Nanobody designs against an HNH endonuclease

Target sequence: MKQCKTCLDVKPLSEFYTNGKQPSGKQKFKPSCMICEENDRRSFVEEKRRILSEMFGDSCSVCGYDRCSAALEFHHVDPSVKEIKPSSLINNFSSIERMLAEVDKCILVCANCHREIHACVV

Starting nanobody sequence: QVQLVESGGGLVQPGGSLRLSCAASGIDFIEYSAGWYRQAPGKQRELVARSYLNGFIYYADSVKGRFTISRDNDKSTVYLQMNSLKPEDTAVYYCNIGGSGYSYGPAFDSWGQGTQVTVSS

Modelled complex:
Amino acid sequence: MKQCKTCLDVKPLSEFYTNGKQPSGKQKFKPSCMICEENDRRSFVEEKRRILSEMFGDSCSVCGYDRCSAALEFHHVDPSVKEIKPSSLINNFSSIERMLAEVDKCILVCANCHREIHACVV
Amino acid sequence: QVQLVESGGGLVQPGGSLRLSCAASGIDFIEYSAGWYRQAPGKQRELVARSYLNGFIYYADSVKGRFTISRDNDKSTVYLQMNSLKPEDTAVYYCNIGGSGYSYGPAFDSWGQGTQVTVSS
């Protein structure tokens, strides 16, 4: 049994992610339970998405498409300076600074415009 | 050739103010975002504030409400007004101009040489 640092509930160790081992070889567990960890991740991802919406808006910068946000993608204007896909920095605990540094290299486009850019740009 | 010239650093007492300037030449300044970073001894460089072309401004939590970034496109200059300075703000401050803007021009990432800010009683 372990008390979750976030919700303060006492829970079985099976409700905590592992976090390495102590020098004694005893298993370490994260201080917050899995539910609280996932809620914290979700809240952080929501904050990142609010920042991105504020920065880029919610429509394709090429054609204005805005019917479904899931169809919008980041396109690196200069592919030679791409370090990572922006989606790899959004849905996790990656820092806001790292996310902003990568998306600063991008425009927001719909999937159709994105495919046209890649197919028609020589 | 891109050149960034920072100025405005110095020694100041806690609670004081400084205004940093970064004048850019050799680029079309209005096409790029611009920002300020700092590096304290033994620490990694960190983003302090950045002004994006669409009007979005980011501030690190440690400086919110105390620092204000602005830009003057006619002078190709980005500013950082630093108020209520604390000893923890002591660092070399670097100007960065880059990103890809709205044009199809090449992205780039250019840094100034840095200006020392020291906050000491």

Residues are numbered sequentially along each chain, without an antibody numbering scheme. The site centers on the target's helices, where hydrophobic Ile51, Met55, Ile96 and Leu100 lie among acidic Glu54, Glu97 and Asp104, with Asp78 and Val81 to one side. In the starting model, the binder's CDR2 met the hydrophobic residues, its Ser33 and Arg50 engaged Asp104, and its framework residue Leu47 touched Glu97. All structures and binding changes here come from computational prediction, and none were measured.

Design 1. P106M replaced a CDR3 proline that only grazed the target's Asp78. Predicted binding was stronger than for the starting nanobody, and this became the current lead. Methionine also barely reached Asp78, so the contacts do not explain the gain. Removing proline's backbone constraint may have helped the loop settle.

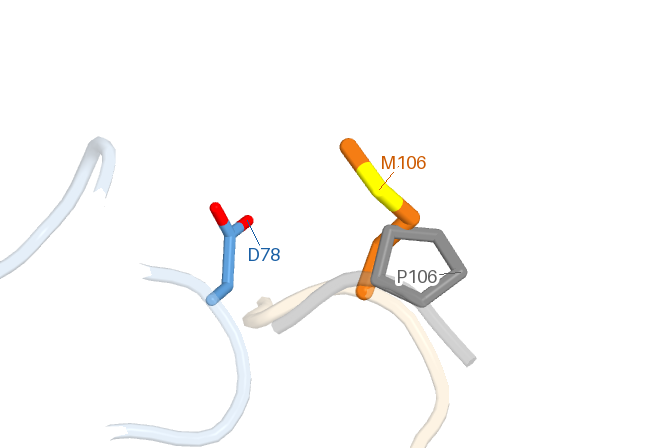
P106M beside Asp78, with the old side chain in gray, the new one in orange and target residues in blue. Each close-up shows one of several predicted models, with close polar atoms joined by dashes; the text follows the consensus of the predictions, so the two can differ.

Design 2. Y52L and N54W changed two CDR2 residues. Tyr52 had rested against the target's Met55 and Asp104, while Asn54 touched Met55 and hydrogen-bonded to its backbone. The pair was computed to be strongly unfavorable. No reliable binding geometry emerged, leaving the new contacts unknown. Losing an aromatic surface, trading a small polar group for a bulky ring, or both could have been responsible.

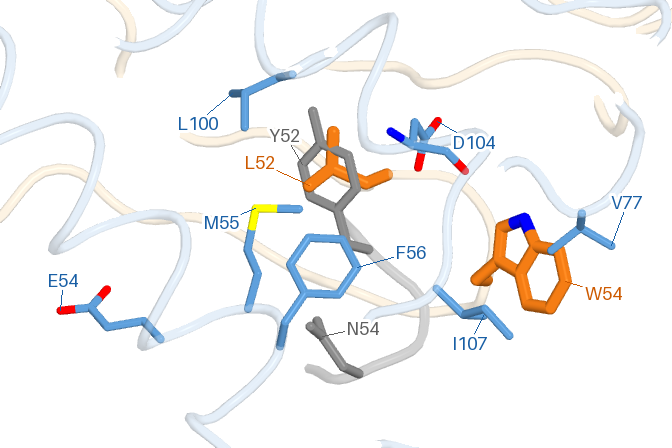
Y52L and N54W near the target's Glu54, Met55, Phe56, Leu100 and Asp104.

Design 3. F56L removed the binder's ring that lay against the target's Ile51, Glu54 and Met55. Predicted affinity was far lower, and the binder could not be placed with confidence. Leucine is also hydrophobic, so this single swap suggests that the patch needs the reach or flat face of phenylalanine.

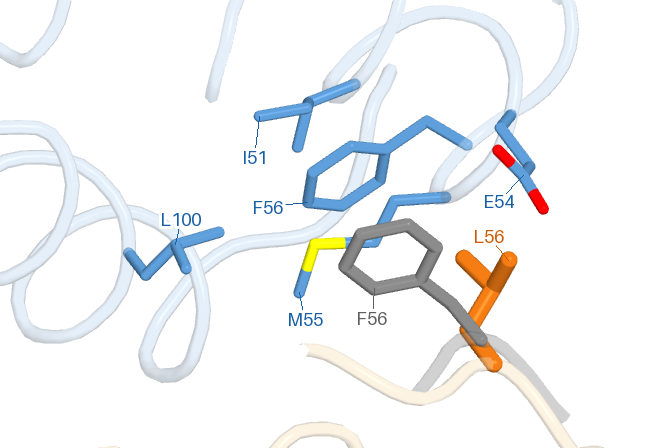
F56L overlaid on the earlier design's pose, with the target's Ile51, Glu54, Met55 and Leu100.

Design 4. F56L was paired with Y58W, which enlarged the neighboring CDR2 ring that contacted the target's Ile96 and Leu100. The result was much weaker predicted binding, with no dependable model of the complex. F56L alone had done similar damage, so tryptophan evidently failed to compensate, though its own effect remained unknown.

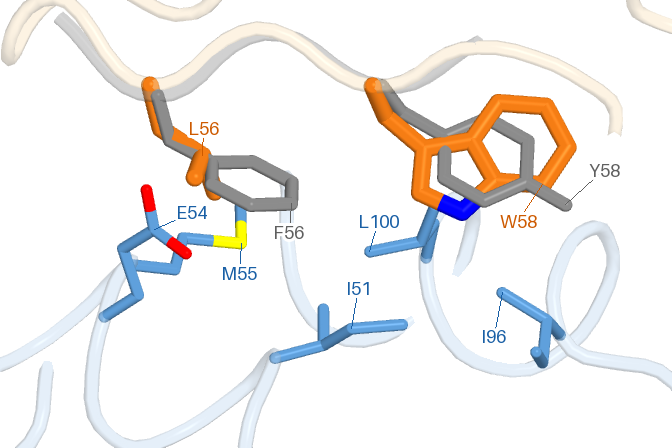
F56L and Y58W overlaid on the earlier design's pose, near the target's Ile51, Met55, Ile96 and Leu100.

Design 5. N54S shortened the side chain at the target's Met55 backbone, and F56Q put an amide in place of the ring covering Ile51, Glu54 and Met55. Together they were computed to be highly unfavorable, and the binder's position was uncertain. Polar glutamine probably suits that largely hydrophobic patch poorly, but the serine may also have contributed.

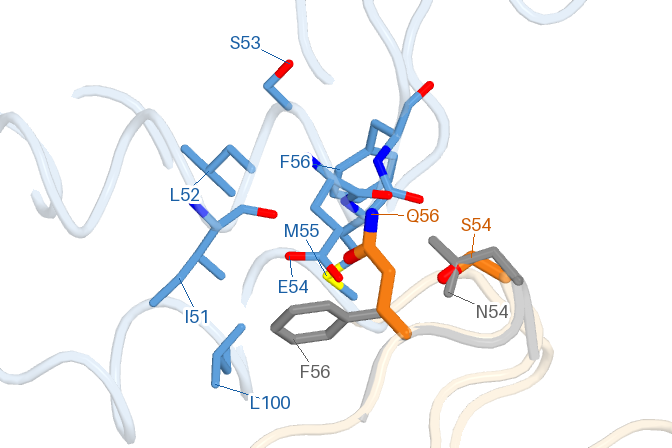
N54S and F56Q overlaid on the earlier design's pose, near the target's Ile51, Glu54, Met55 and Phe56.

Design 6. R50L and Y58L introduced two leucines into CDR2. Arg50 had formed a salt bridge with the target's Asp104, and Tyr58 had covered Ile96 and Leu100. Predicted affinity fell far below that of the current lead, and no trustworthy pose remained. Leucine can neither pair with a carboxylate nor match tyrosine's reach, so either swap was a plausible cause.

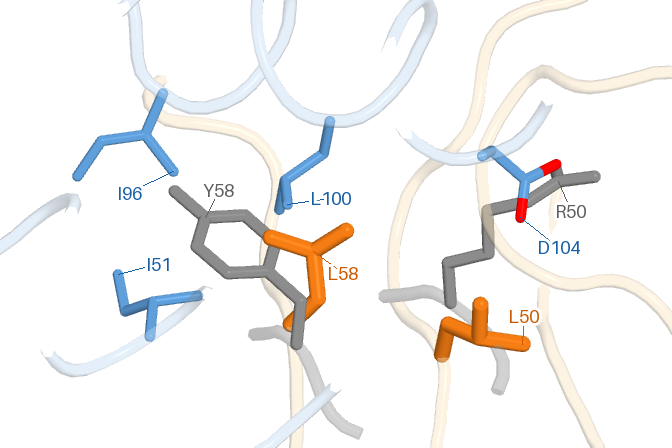
R50L and Y58L with the target's Ile51, Ile96, Leu100 and Asp104.

Design 7. Y58T shrank the residue over the target's Ile96 and Leu100, while A107H enlarged a CDR3 alanine that touched Val81. Binding was predicted to be much weaker, with no convincing placement of the binder. Threonine is probably too short to cover the two hydrophobic residues, although a penalty from histidine could not be excluded.

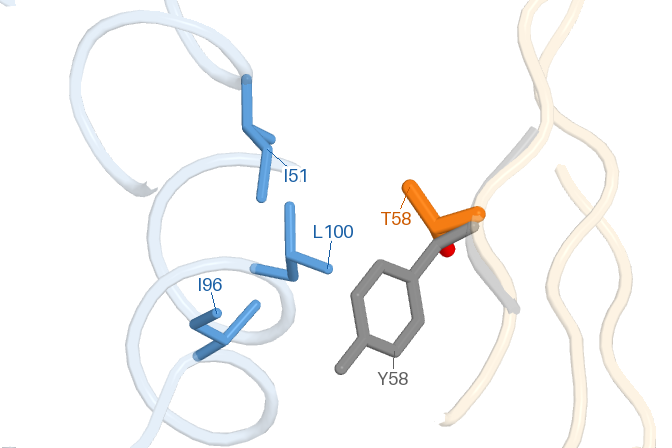
Y58T overlaid on the earlier design's pose, with the target's Ile51, Ile96 and Leu100.

Design 8. E31D shortened a CDR1 side chain that had no consistent contact with the target. The swap was computed to be unfavorable. Aspartate kept the charge and likewise made no lasting contact, so the interface offered no explanation.

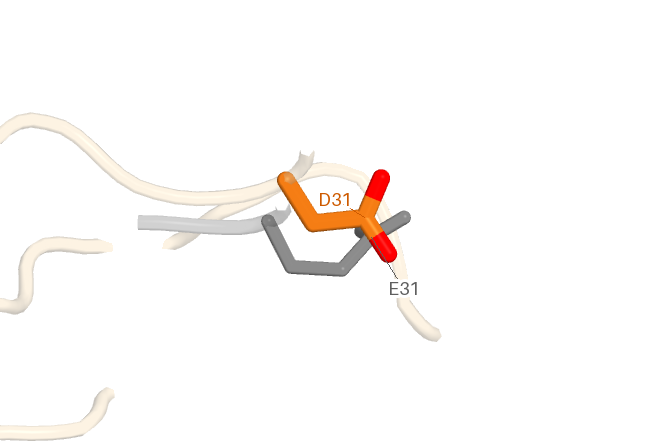
E31D, with no target residue close enough to be drawn.

Design 9. N54K put a long, positive side chain where asparagine had bonded to the target's Met55 backbone, and F56L again removed the ring at Ile51, Glu54 and Met55. Predicted binding was far weaker, and the complex could not be modeled reliably. F56L was sufficient for such a loss, so little could be concluded about lysine.

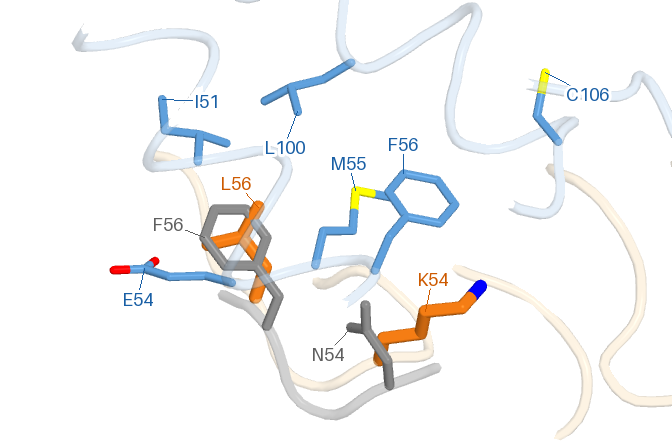
N54K and F56L near the target's Ile51, Glu54, Met55, Phe56 and Leu100.

Design 10. A107G deleted the CDR3 methyl group that touched the target's Val81. Predicted affinity was lower, and the binder's placement became doubtful. Even this small hydrophobic contact may have mattered, or glycine may have made the loop too flexible.

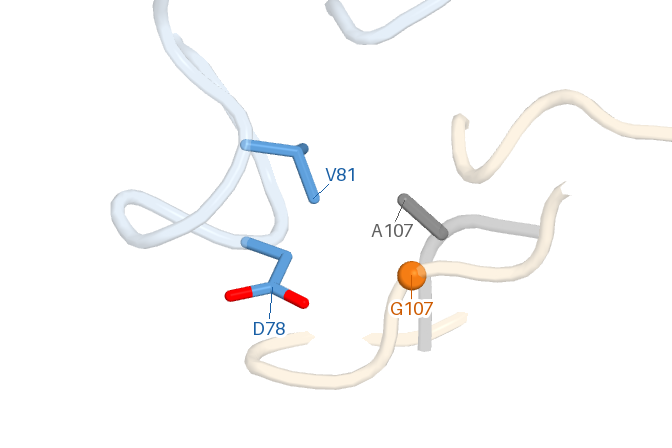
A107G beside the target's Asp78 and Val81.

Design 11. Y52L, this time alone, replaced the tyrosine lying against the target's Met55 and Asp104. It was computed to be very unfavorable and yielded no credible pose. This swap could therefore account for design 2 without any penalty from tryptophan. Leucine probably lacks the length and polar tip to span a hydrophobic residue and an acidic one.

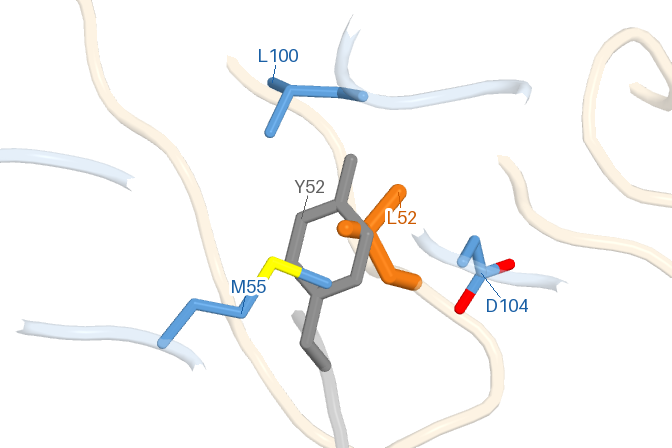
Y52L with the target's Met55, Leu100 and Asp104.

Design 12. S100A and A107Y both altered CDR3. Ser100 had touched the target's Lys105 and hydrogen-bonded to its backbone, and also shared a backbone-to-backbone bond with Asp104. Ala107 had touched only Val81. Predicted binding was stronger, so both swaps joined P106M in the current lead. Ala100 kept the Asp104 bond and gave up the one to Lys105, while nestling against Val77, Lys105 and Cys106. Tyr107 reached Asp78 and Lys105 as well as Val81. A methyl group plausibly suits the nonpolar Val77 and Cys106, and tyrosine can cover a valine while tolerating charged neighbors. Neither swap was tested alone.

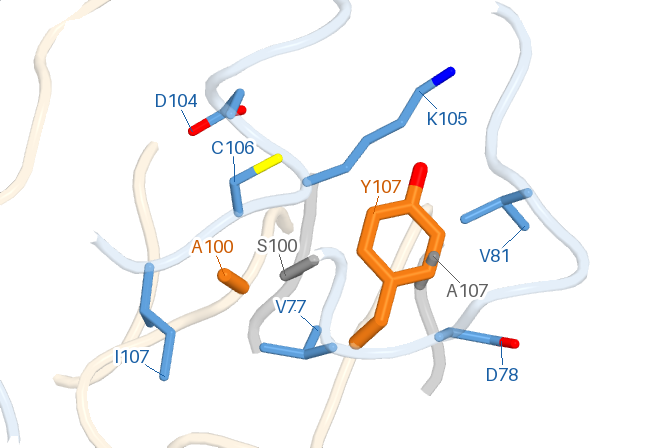
S100A and A107Y among the target's Val77, Asp78, Val81, Asp104, Lys105 and Cys106.

Design 13. S33T added a methyl group to the CDR1 serine that hydrogen-bonded to the target's Asp104. N54R lengthened the CDR2 residue that touched Met55 and bonded to its backbone. The pair gave higher predicted affinity and was carried into the current lead. Thr33 kept its bond and added close contact with Asp104. Arg54 lay against the target's Met55 and Phe56 and bonded to both backbones. The binder's Leu53 also gained contact with those two residues, and Tyr58 with Glu97, while Leu47 lost its backbone bond to Glu97. Arginine's multiple hydrogen-bond donors may suit the carbonyls exposed at this helix end, but threonine's share of the gain could not be separated.

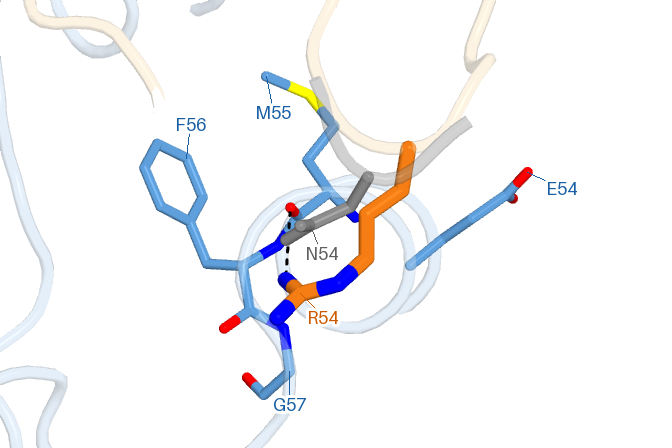
N54R beside the target's Glu54, Met55, Phe56 and Gly57.

Design 14. Y52F removed the hydroxyl from a ring that now touched the target's Met55, Leu100 and Asp104. G99S added a side chain to a CDR3 glycine that just brushed Asp104. Predicted binding was much weaker. Phe52 retained Met55 and Leu100 but lost Asp104, and Ser99 still barely reached Asp104. The binder's Leu53 lost its contacts and its Phe56 lost Leu100, although Leu47 regained its bond to Glu97. Together with Y52L, this suggested a role for tyrosine's hydroxyl near Asp104, but serine could also have disturbed the CDR3 backbone.

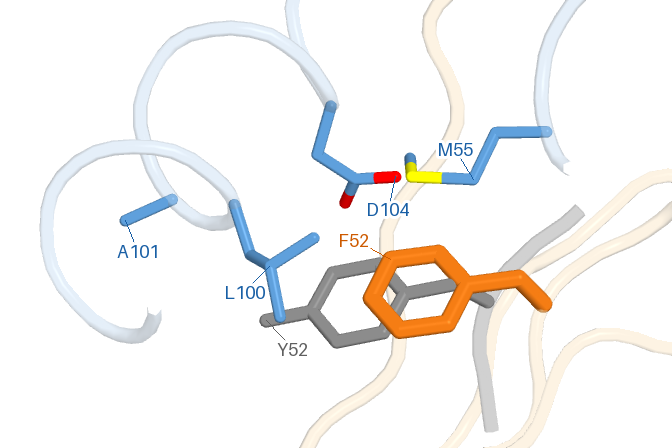
Y52F with the target's Met55, Leu100, Ala101 and Asp104.

Design 15. F108I changed a CDR3 residue with no persistent target contact. Predicted affinity was essentially unchanged, and the swap was not kept. Isoleucine also stayed clear of the target, consistent with a position that contributes little directly.

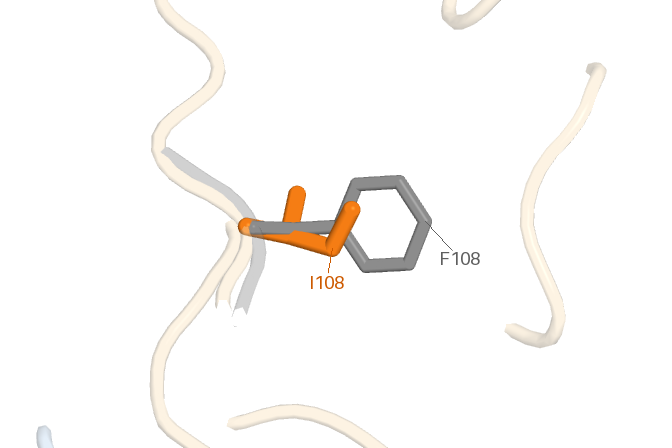
F108I, with no target residue near enough to be shown.

Design 16. R54K replaced the arginine bonded to the backbones of the target's Met55 and Phe56, and G101L enlarged a CDR3 glycine that skimmed Ile107. The combination was computed to be unfavorable. Lys54 touched only Phe56 and made neither bond, and Leu101 found no stable contact. The binder's Thr33 lost Asp104 and its Tyr52 lost Leu100. New contacts from the binder's Leu47 to Glu97, Tyr102 to Val62 and Tyr107 to Asp104 did not compensate. The lost bonds suggest that positive charge alone cannot stand in for arginine, though G101L may have caused part of the rearrangement.

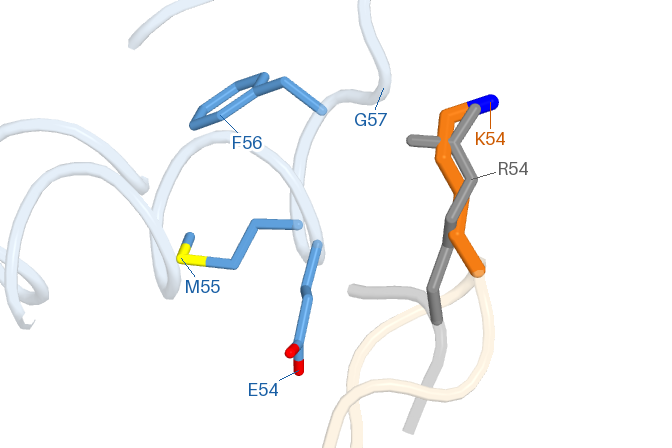
R54K beside the target's Glu54, Met55, Phe56 and Gly57.

The best design overall was design 13, carrying S33T, N54R, S100A, P106M and A107Y. Its predicted binding was far stronger than that of the starting nanobody, and its interface was modeled with moderate confidence.

Final sequence: QVQLVESGGGLVQPGGSLRLSCAASGIDFIEYTAGWYRQAPGKQRELVARSYLRGFIYYADSVKGRFTISRDNDKSTVYLQMNSLKPEDTAVYYCNIGGAGYSYGMYFDSWGQGTQVTVSS

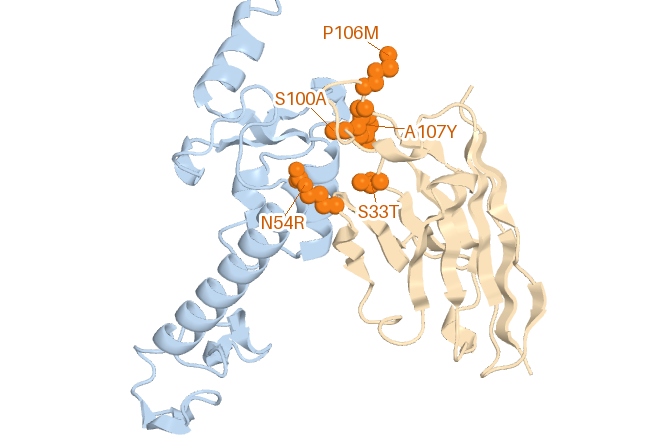
The whole final complex, with the target in pale blue, the binder in pale orange and side chains that differ from the start as orange spheres.

Against this target, the predictions favored aromatic CDR2 side chains over the hydrophobic patch formed by Ile51, Met55, Ile96 and Leu100. Single swaps supported the binder's Phe56 and Tyr52 most clearly, while the evidence for Tyr58 came only from pairs. Around the target's Asp104, the best model placed the binder's Arg50 salt bridge, Thr33 hydroxyl, Tyr52 side chain and Ala100 backbone. Paired swaps also favored arginine at binder position 54 for the backbone of the target's Met55 and Phe56, alanine at 100 beside Val77 and Cys106, and tyrosine at 107 over Val81. Methionine was preferred to proline at 106, for unclear reasons.

The predictions argued against leucine at binder positions 52 or 56, glycine at 107 and aspartate at 31. Removing Tyr52's hydroxyl, Arg50's charge or Tyr58's ring, or replacing Arg54 with lysine, also looked risky, although each was tested only alongside another swap.